Editing an antibody against an I42 family protease inhibitor

The target is a protease inhibitor I42 family protein from Oceanirhabdus seepicola.

Target sequence (residues named without a prefix): MCEKYLKEKKGTISILPFIPYYLKVGEDFVIELKENHFSSFRWHLSNYDRDLISLISKKSFDLAPIHILGRKHIVIWKFRSFYYGKITLQFNLYRSWEGINSSVEKLIYYITII

Starting antibody Fv (H: for heavy, L: for light, each numbered sequentially): VH: QVQLVQSGAEVKKPGSSVKVSCKASGYTFTNYILNWVRQAPGQGLEWMGWIFPRHDSTYYNPKFKGRVTITADKSTSTAYMELSSLRSEDTAVYYCARSERGMAFAYWGQGTTVTVSS VL: DIVMTQSPDSLAVSLGERATINCRSSQSDFDLDDKYRYEWYQQKPGQPPKLLIYKASNRASGVPDRFSGSGSGTDFTLTISSLQAEDVAVYYCFHLGDEGYTFGGGTKVEIK

Backbone model:
Amino acid sequence: MCEKYLKEKKGTISILPFIPYYLKVGEDFVIELKENHFSSFRWHLSNYDRDLISLISKKSFDLAPIHILGRKHIVIWKFRSFYYGKITLQFNLYRSWEGINSSVEKLIYYITII
Amino acid sequence: QVQLVQSGAEVKKPGSSVKVSCKASGYTFTNYILNWVRQAPGQGLEWMGWIFPRHDSTYYNPKFKGRVTITADKSTSTAYMELSSLRSEDTAVYYCARSERGMAFAYWGQGTTVTVSS
Amino acid sequence: DIVMTQSPDSLAVSLGERATINCRSSQSDFDLDDKYRYEWYQQKPGQPPKLLIYKASNRASGVPDRFSGSGSGTDFTLTISSLQAEDVAVYYCFHLGDEGYTFGGGTKVEIK
Repeated sequence: MCEKYLKEKKGTISILPFIPYYLKVGEDFVIELKENHFSSFRWHLSNYDRDLISLISKKSFDLAPIHILGRKHIVIWKFRSFYYGKITLQFNLYRSWEGINSSVEKLIYYITII
Repeated sequence: QVQLVQSGAEVKKPGSSVKVSCKASGYTFTNYILNWVRQAPGQGLEWMGWIFPRHDSTYYNPKFKGRVTITADKSTSTAYMELSSLRSEDTAVYYCARSERGMAFAYWGQGTTVTVSS
Repeated sequence: DIVMTQSPDSLAVSLGERATINCRSSQSDFDLDDKYRYEWYQQKPGQPPKLLIYKASNRASGVPDRFSGSGSGTDFTLTISSLQAEDVAVYYCFHLGDEGYTFGGGTKVEIK
């Protein structure tokens, strides 16, 4: 397990799609998304209320053994909360040049900051 | 009208502690982050930390390495910043500052001068 | 750790002329929305700082139209389009990084 991967998650709350979460102002949270290294499909975040949260880090980590075909990596999206309210985050998986209408997968995160 | 009124000036000896208060009025105290920022004579601004009074959640600038403690009393709408093991370089004006939606330091207290000398 | 570099350290400008202050951070943000992390503050002698600009370009309530902010990536600018006597102050940029809050070193603006 990469030491840098564990450091990135330290002091954060990992959240899952479609499950509502309650977070306190000032808590950091992470969304972990898998991408296939050999495909051109990438996760894209739709517009969101930047007054409530800020995307403070986005980093990729390769956790698969180097000899495995179909090598995948984890992209950690780290957010910090600054204001109370409800927010929905939407991620779509598509090739960047084809646009969101070509999305093959959608993840939705429901967050209430208190 | 949002107001942040701070305690008066203090003169302290090295090795002692100081506790500065910030009394808030004109808004719901538990709904906003309250920051502490200091400014040494002739120097720039330095963020020390903040508190969210609803949960007593705190964040500190690691530069102070546990010498700063920020607290809040919800019954009096007052925040406190305590700086321990004072040194001469801690001589500064200390400000409290309240966040706003999308703004880190929207409202400021008048400042409290702390002088550390032997 | 992020370092905020402000330039110039001081600036003398004639009344009614343009003043330009630059702020540069040592780290590039990974996102097209870097501007949401930048603010500008004004501090007159003997007074606490006052918020001028948030989200790089939005004027705070009561801030005159002559103040404007712009920039992208790591380079941000505060412009005073027509300097007035009451604008004599020290100006600070501010950035929220992933490791904390950082102010620039300040720019003293004076009347030439």

Every structure and binding outcome here is computed, and none has been measured.

Step 1. Could you say whether H:H55K, L:R37T and L:K55N are likely to hurt binding?

Result: Yes, the prediction is far worse. In the starting design, our current lead, H:H55 and L:R37 hydrogen-bond to the backbones of I114 and L55, while L:K55 forms a salt bridge with D51. Neutral asparagine cannot keep that charge pair, but the variant's placement is too uncertain to reveal new contacts.

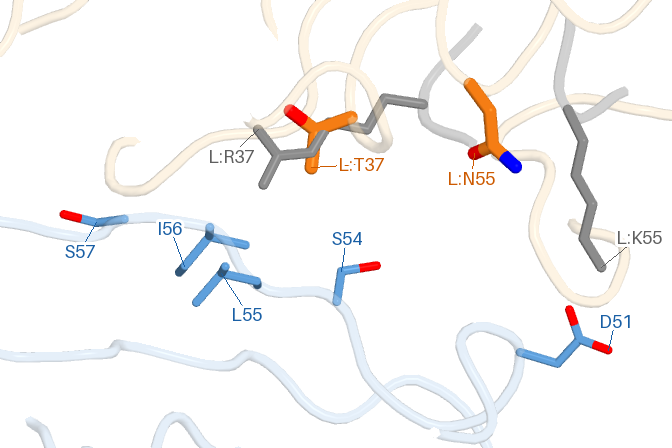
L:R37T and L:K55N near D51 and L55, with old side chains gray, new ones orange and target residues blue. Each close-up shows one of several predicted models, with close polar atoms joined by dashes; the text counts only contacts that most of the models share.

Step 2. Is the H:N31R, H:F52R, H:Y59W variant predicted to bind more strongly than the current lead?

Result: No, much more weakly. H:N31 rests against Y84 and H:F52 against V25, while H:Y59 grazes G26 and D28. No reliable pose emerges, though charged arginine plausibly suits hydrophobic V25 less well than a ring does.

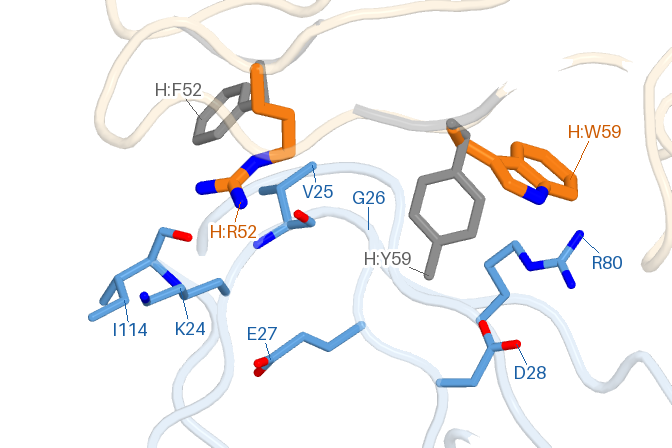
H:F52R and H:Y59W laid onto the earlier pose, near V25, G26 and D28.

Step 3. Does H:E100M with H:R101Y and L:R37Y outperform the current lead in the model?

Result: No, it underperforms badly. H:E100 only brushes Y83, but H:R101 in CDR-H3 lies against that ring and forms salt bridges with D49 and D51. Tyrosine offers those acids no positive charge, and the L:R37 backbone bond is also at risk. The resulting arrangement is unresolved.

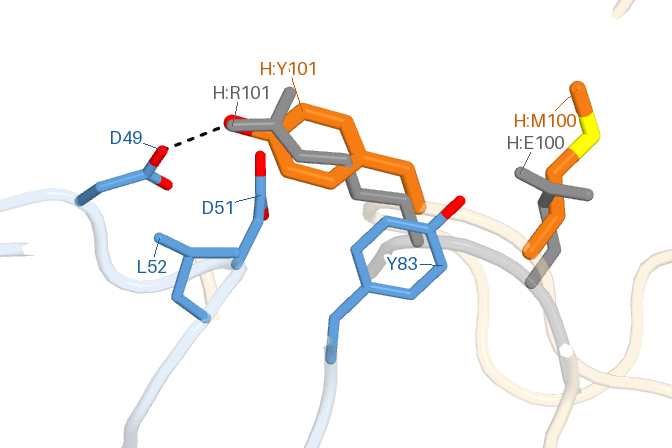
H:R101Y and H:E100M near D49, D51 and Y83.

Step 4. How would you rate H:N31R, H:G102L and L:R37W against the current lead?

Result: They probably fall far short. These edits enlarge the side chains beside Y84, D51 and L55. Glycine H:G102 scarcely meets D51, and leucine might crowd that spot, but without a dependable pose this is conjecture.

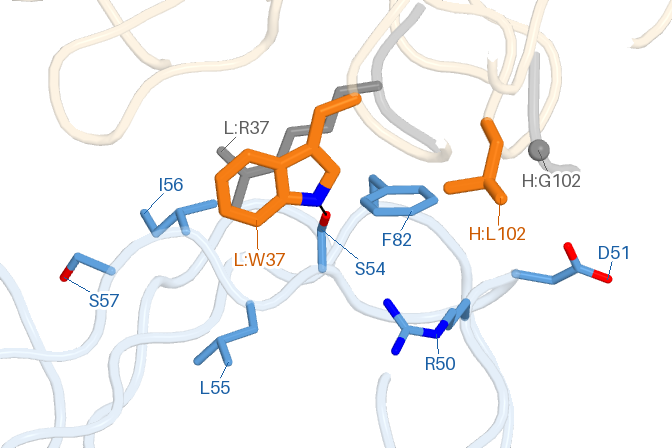
L:R37W and H:G102L near D51, L55 and F82.

Step 5. Would you expect H:R101V, L:D33E and L:R37I to harm the interaction?

Result: Yes, the predicted loss is large. L:D33 in CDR-L1 pairs with R50, and glutamate keeps its charge with a longer reach. The other edits replace arginines with branched hydrocarbons, whose side chains can neither pair with D49 and D51 nor hydrogen-bond to L55. The model settles on no clear complex.

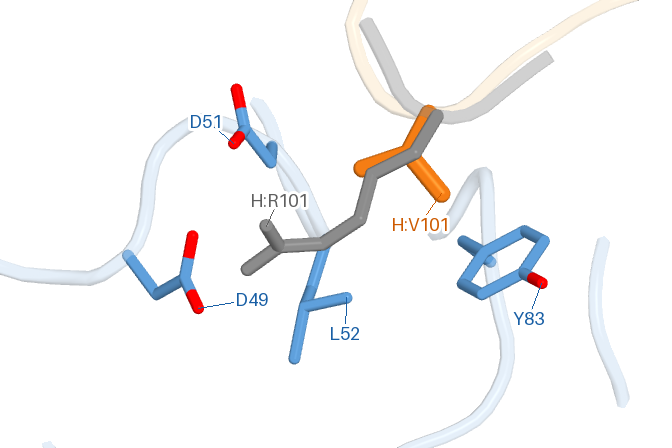
H:R101V near D49, D51 and Y83.

Step 6. Is H:F52H with L:L96A and L:D98S a stronger predicted binder?

Result: No, a far weaker one. Histidine keeps a ring at the position facing V25. In CDR-L3, L:L96 packs against F82, while L:D98 touches I56 and bonds through its backbone to R80. Shrinking both may remove useful packing, although no trustworthy pose confirms it.

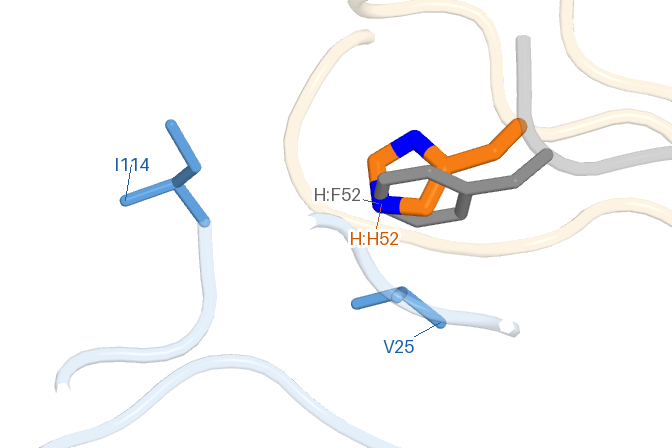
H:F52H near V25 and I114.

Step 7. Should H:R101N, L:D33E and L:D98Q outperform the current lead?

Result: No, they are predicted to do much worse. Asparagine is polar but short and neutral, so it cannot reproduce the salt bridges of H:R101. The light-chain edits lengthen the residues beside R50 and I56, with unclear effects because the binding geometry is uncertain.

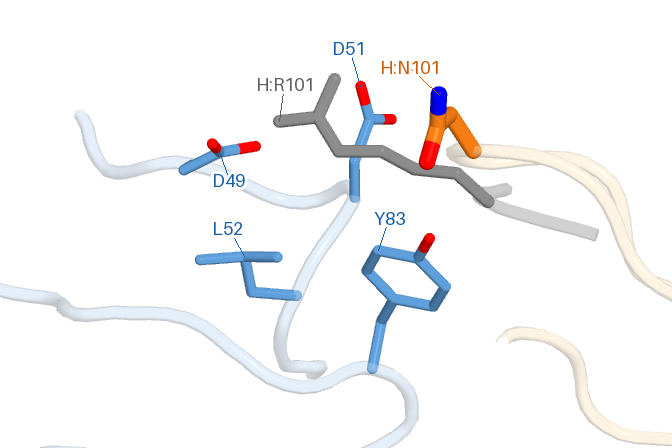
H:R101N near D49, D51 and Y83.

Step 8. How do H:H55S, H:G102S and L:Y36H compare with the current lead?

Result: They probably underperform by a wide margin. H:H55 lies against K24 and I114, and L:Y36 against R50. Smaller replacements may cover these residues less well, while H:G102S adds a side chain near D51. No credible pose separates these effects.

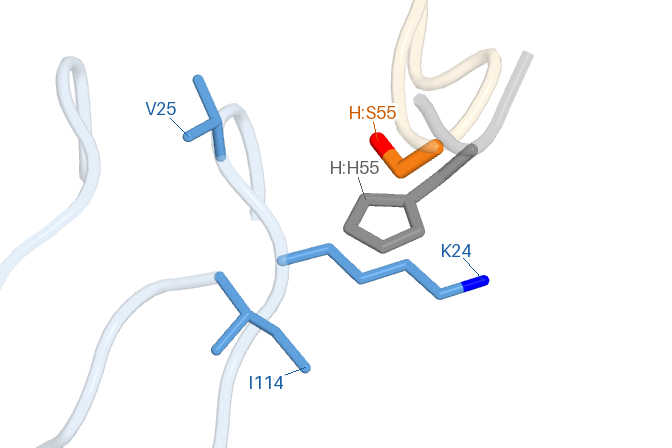
H:H55S near K24, V25 and I114.

Step 9. Could you tell whether H:R54G, H:S57Q and H:G102L are likely to impair binding?

Result: Yes, severely, according to the prediction. Glycine removes the H:R54 side chain that leans on I114. The other edits add bulk where contact is faint, H:S57 by K24 and V25 and H:G102 by D51. Where the new side chains would sit remains unclear.

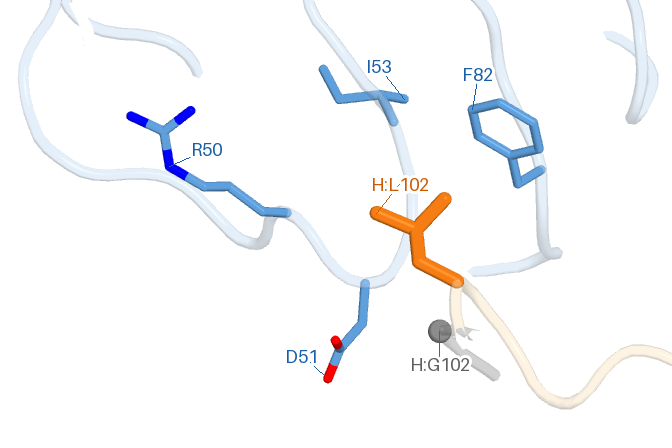
H:G102L near R50, D51 and F82.

Step 10. Does the model make H:R54Y, H:Y59S and L:R37V a stronger binder?

Result: No, weaker, though less drastically than the preceding variants. Tyrosine might retain some packing on I114, serine shortens a marginal contact near G26, and valine cannot supply the side-chain bond to L55. With the pose again uncertain, contacts do not explain the milder loss.

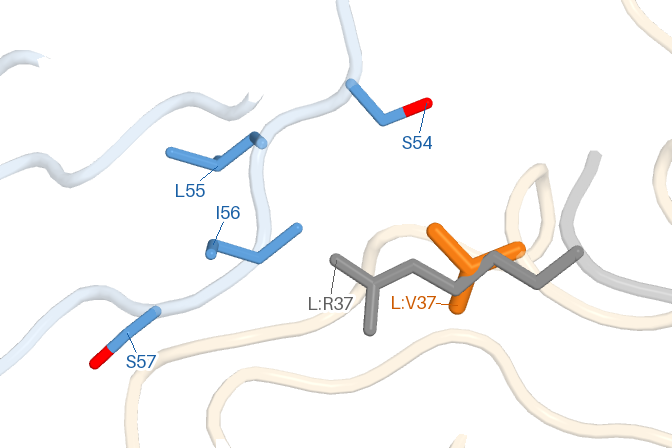
L:R37V near S54, L55, I56 and S57.

Step 11. Is H:I33Q with H:H55D and L:F30D expected to outperform the current lead?

Result: No, it is expected to trail far behind. H:I33 packs against V25, H:H55 against K24 and I114, and L:F30 along L55, I56 and S57. Polar or acidic replacements probably suit these largely nonpolar contacts poorly, though the variant cannot be placed reliably.

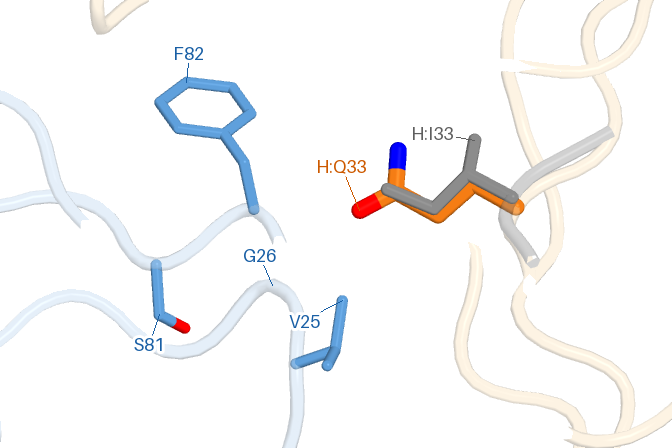
H:I33Q laid onto the earlier pose, near V25, G26 and F82.

Step 12. What do H:S57N, L:R37L and L:L96Y do to predicted binding?

Result: They improve it greatly, and all three enter the current lead. Where serine barely reached, H:N57 hydrogen-bonds to the V25 backbone. L:Y96 keeps leucine's contact with F82 and also packs against and hydrogen-bonds to S54, as suits a ring with a polar tip. L:L37 gives up the bond to L55, so that bond is evidently dispensable here.

Elsewhere, H:N31 bonds to Y84, the L:G97 backbone bonds to R80 and L:K55 meets R50, while L:Y101 leaves F82. The new hydrogen bonds may drive the gain, but no single edit can be credited.

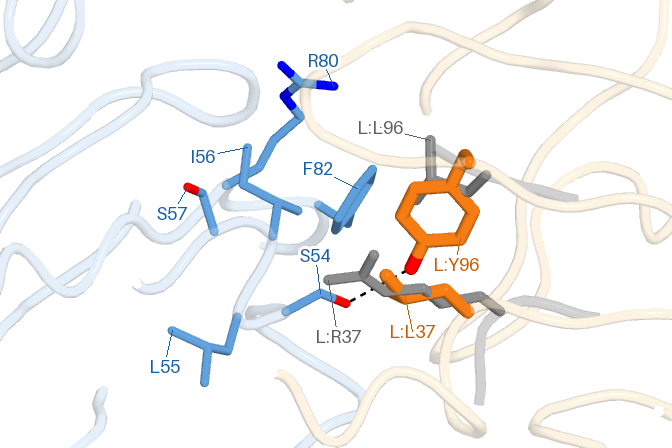
L:L96Y and L:R37L near S54, L55 and F82.

Step 13. Would you expect H:I33F, H:F52H and L:L37R to hurt the interaction?

Result: No, they are predicted to help, and all three are carried into the current lead. H:F33 keeps isoleucine's contacts with V25 and F82, and its broader ring also covers G26. H:H52 still packs against V25, suggesting that this edit alone did not sink step 6. Restored L:R37 regains the L55 backbone bond and lies against I56.

H:R54 now meets V25 and Y84, and H:M103 meets F82. This wider packing may outweigh three lost contacts: the H:N31 hydrogen bond to Y84, H:Y59 against R80 and the H:R101 salt bridge with D49.

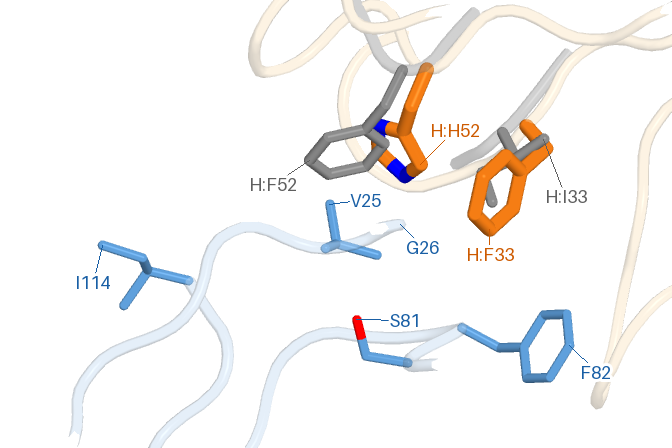
H:I33F and H:F52H near V25, G26 and F82.

Step 14. Is the H:R54L, L:D33Y, L:G97L variant predicted to be stronger than the current lead?

Result: No, far weaker. H:L54 only grazes I114, where arginine packed against V25 and Y84. L:D33 paired with R50, hydrogen-bonded to Y48 and touched L55, whereas tyrosine holds no steady contact. L:L97 loses glycine's backbone bond to R80 and merely brushes I56. Although H:Y59 regains R80, L:R37 leaves I56 and L:K55 stops packing on R50. The larger light-chain residues apparently cannot replace the specific polar contacts.

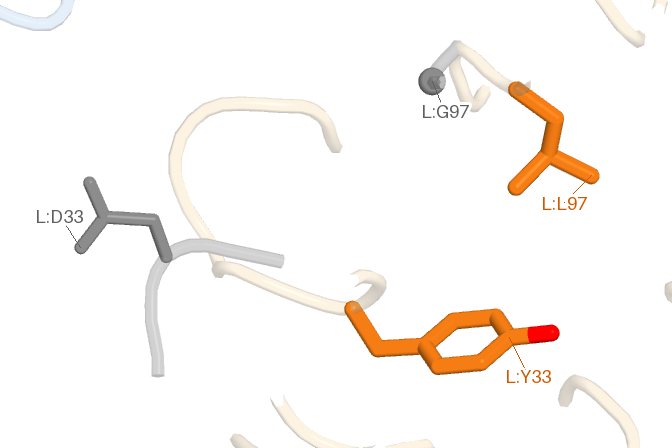
L:D33Y and L:G97L, with the old binder laid onto the new pose and no target residue close enough to draw.

The best design overall comes from step 13. It carries H:I33F, H:F52H, H:S57N and L:L96Y, and is predicted to bind far better than the start, with a confidently modelled interface.

Final sequence: VH: QVQLVQSGAEVKKPGSSVKVSCKASGYTFTNYFLNWVRQAPGQGLEWMGWIHPRHDNTYYNPKFKGRVTITADKSTSTAYMELSSLRSEDTAVYYCARSERGMAFAYWGQGTTVTVSS VL: DIVMTQSPDSLAVSLGERATINCRSSQSDFDLDDKYRYEWYQQKPGQPPKLLIYKASNRASGVPDRFSGSGSGTDFTLTISSLQAEDVAVYYCFHYGDEGYTFGGGTKVEIK

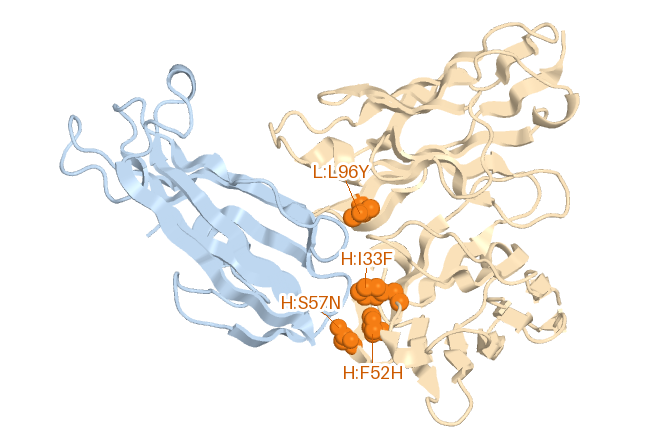
The whole final complex, with the target pale blue, the binder pale orange and side chains that differ from the start as orange spheres.

So what does this target want? The predictions favor rings against V25, G26 and F82, supplied by H:F33, H:H52 and L:Y96, with H:R54 reaching V25 and Y84. They favor hydrogen-bond donors for the target's backbone: H:N57 for V25, H:H55 for I114 and L:R37 for L55. They also favor complementary charges, with acidic L:D33 facing R50 and basic L:K55 and H:R101 beside D51. Near R80, they favor keeping L:G97 and its backbone bond. L:D98 pairs with K78, though it sits close to the like-charged E8.

The predictions discourage removing these charges, putting charged residues in place of hydrophobic packing, shrinking H:H55 or L:L96, and enlarging H:G102 or L:G97. Since every step combined edits, these preferences are inferences about groups of changes, and none is established for one position alone.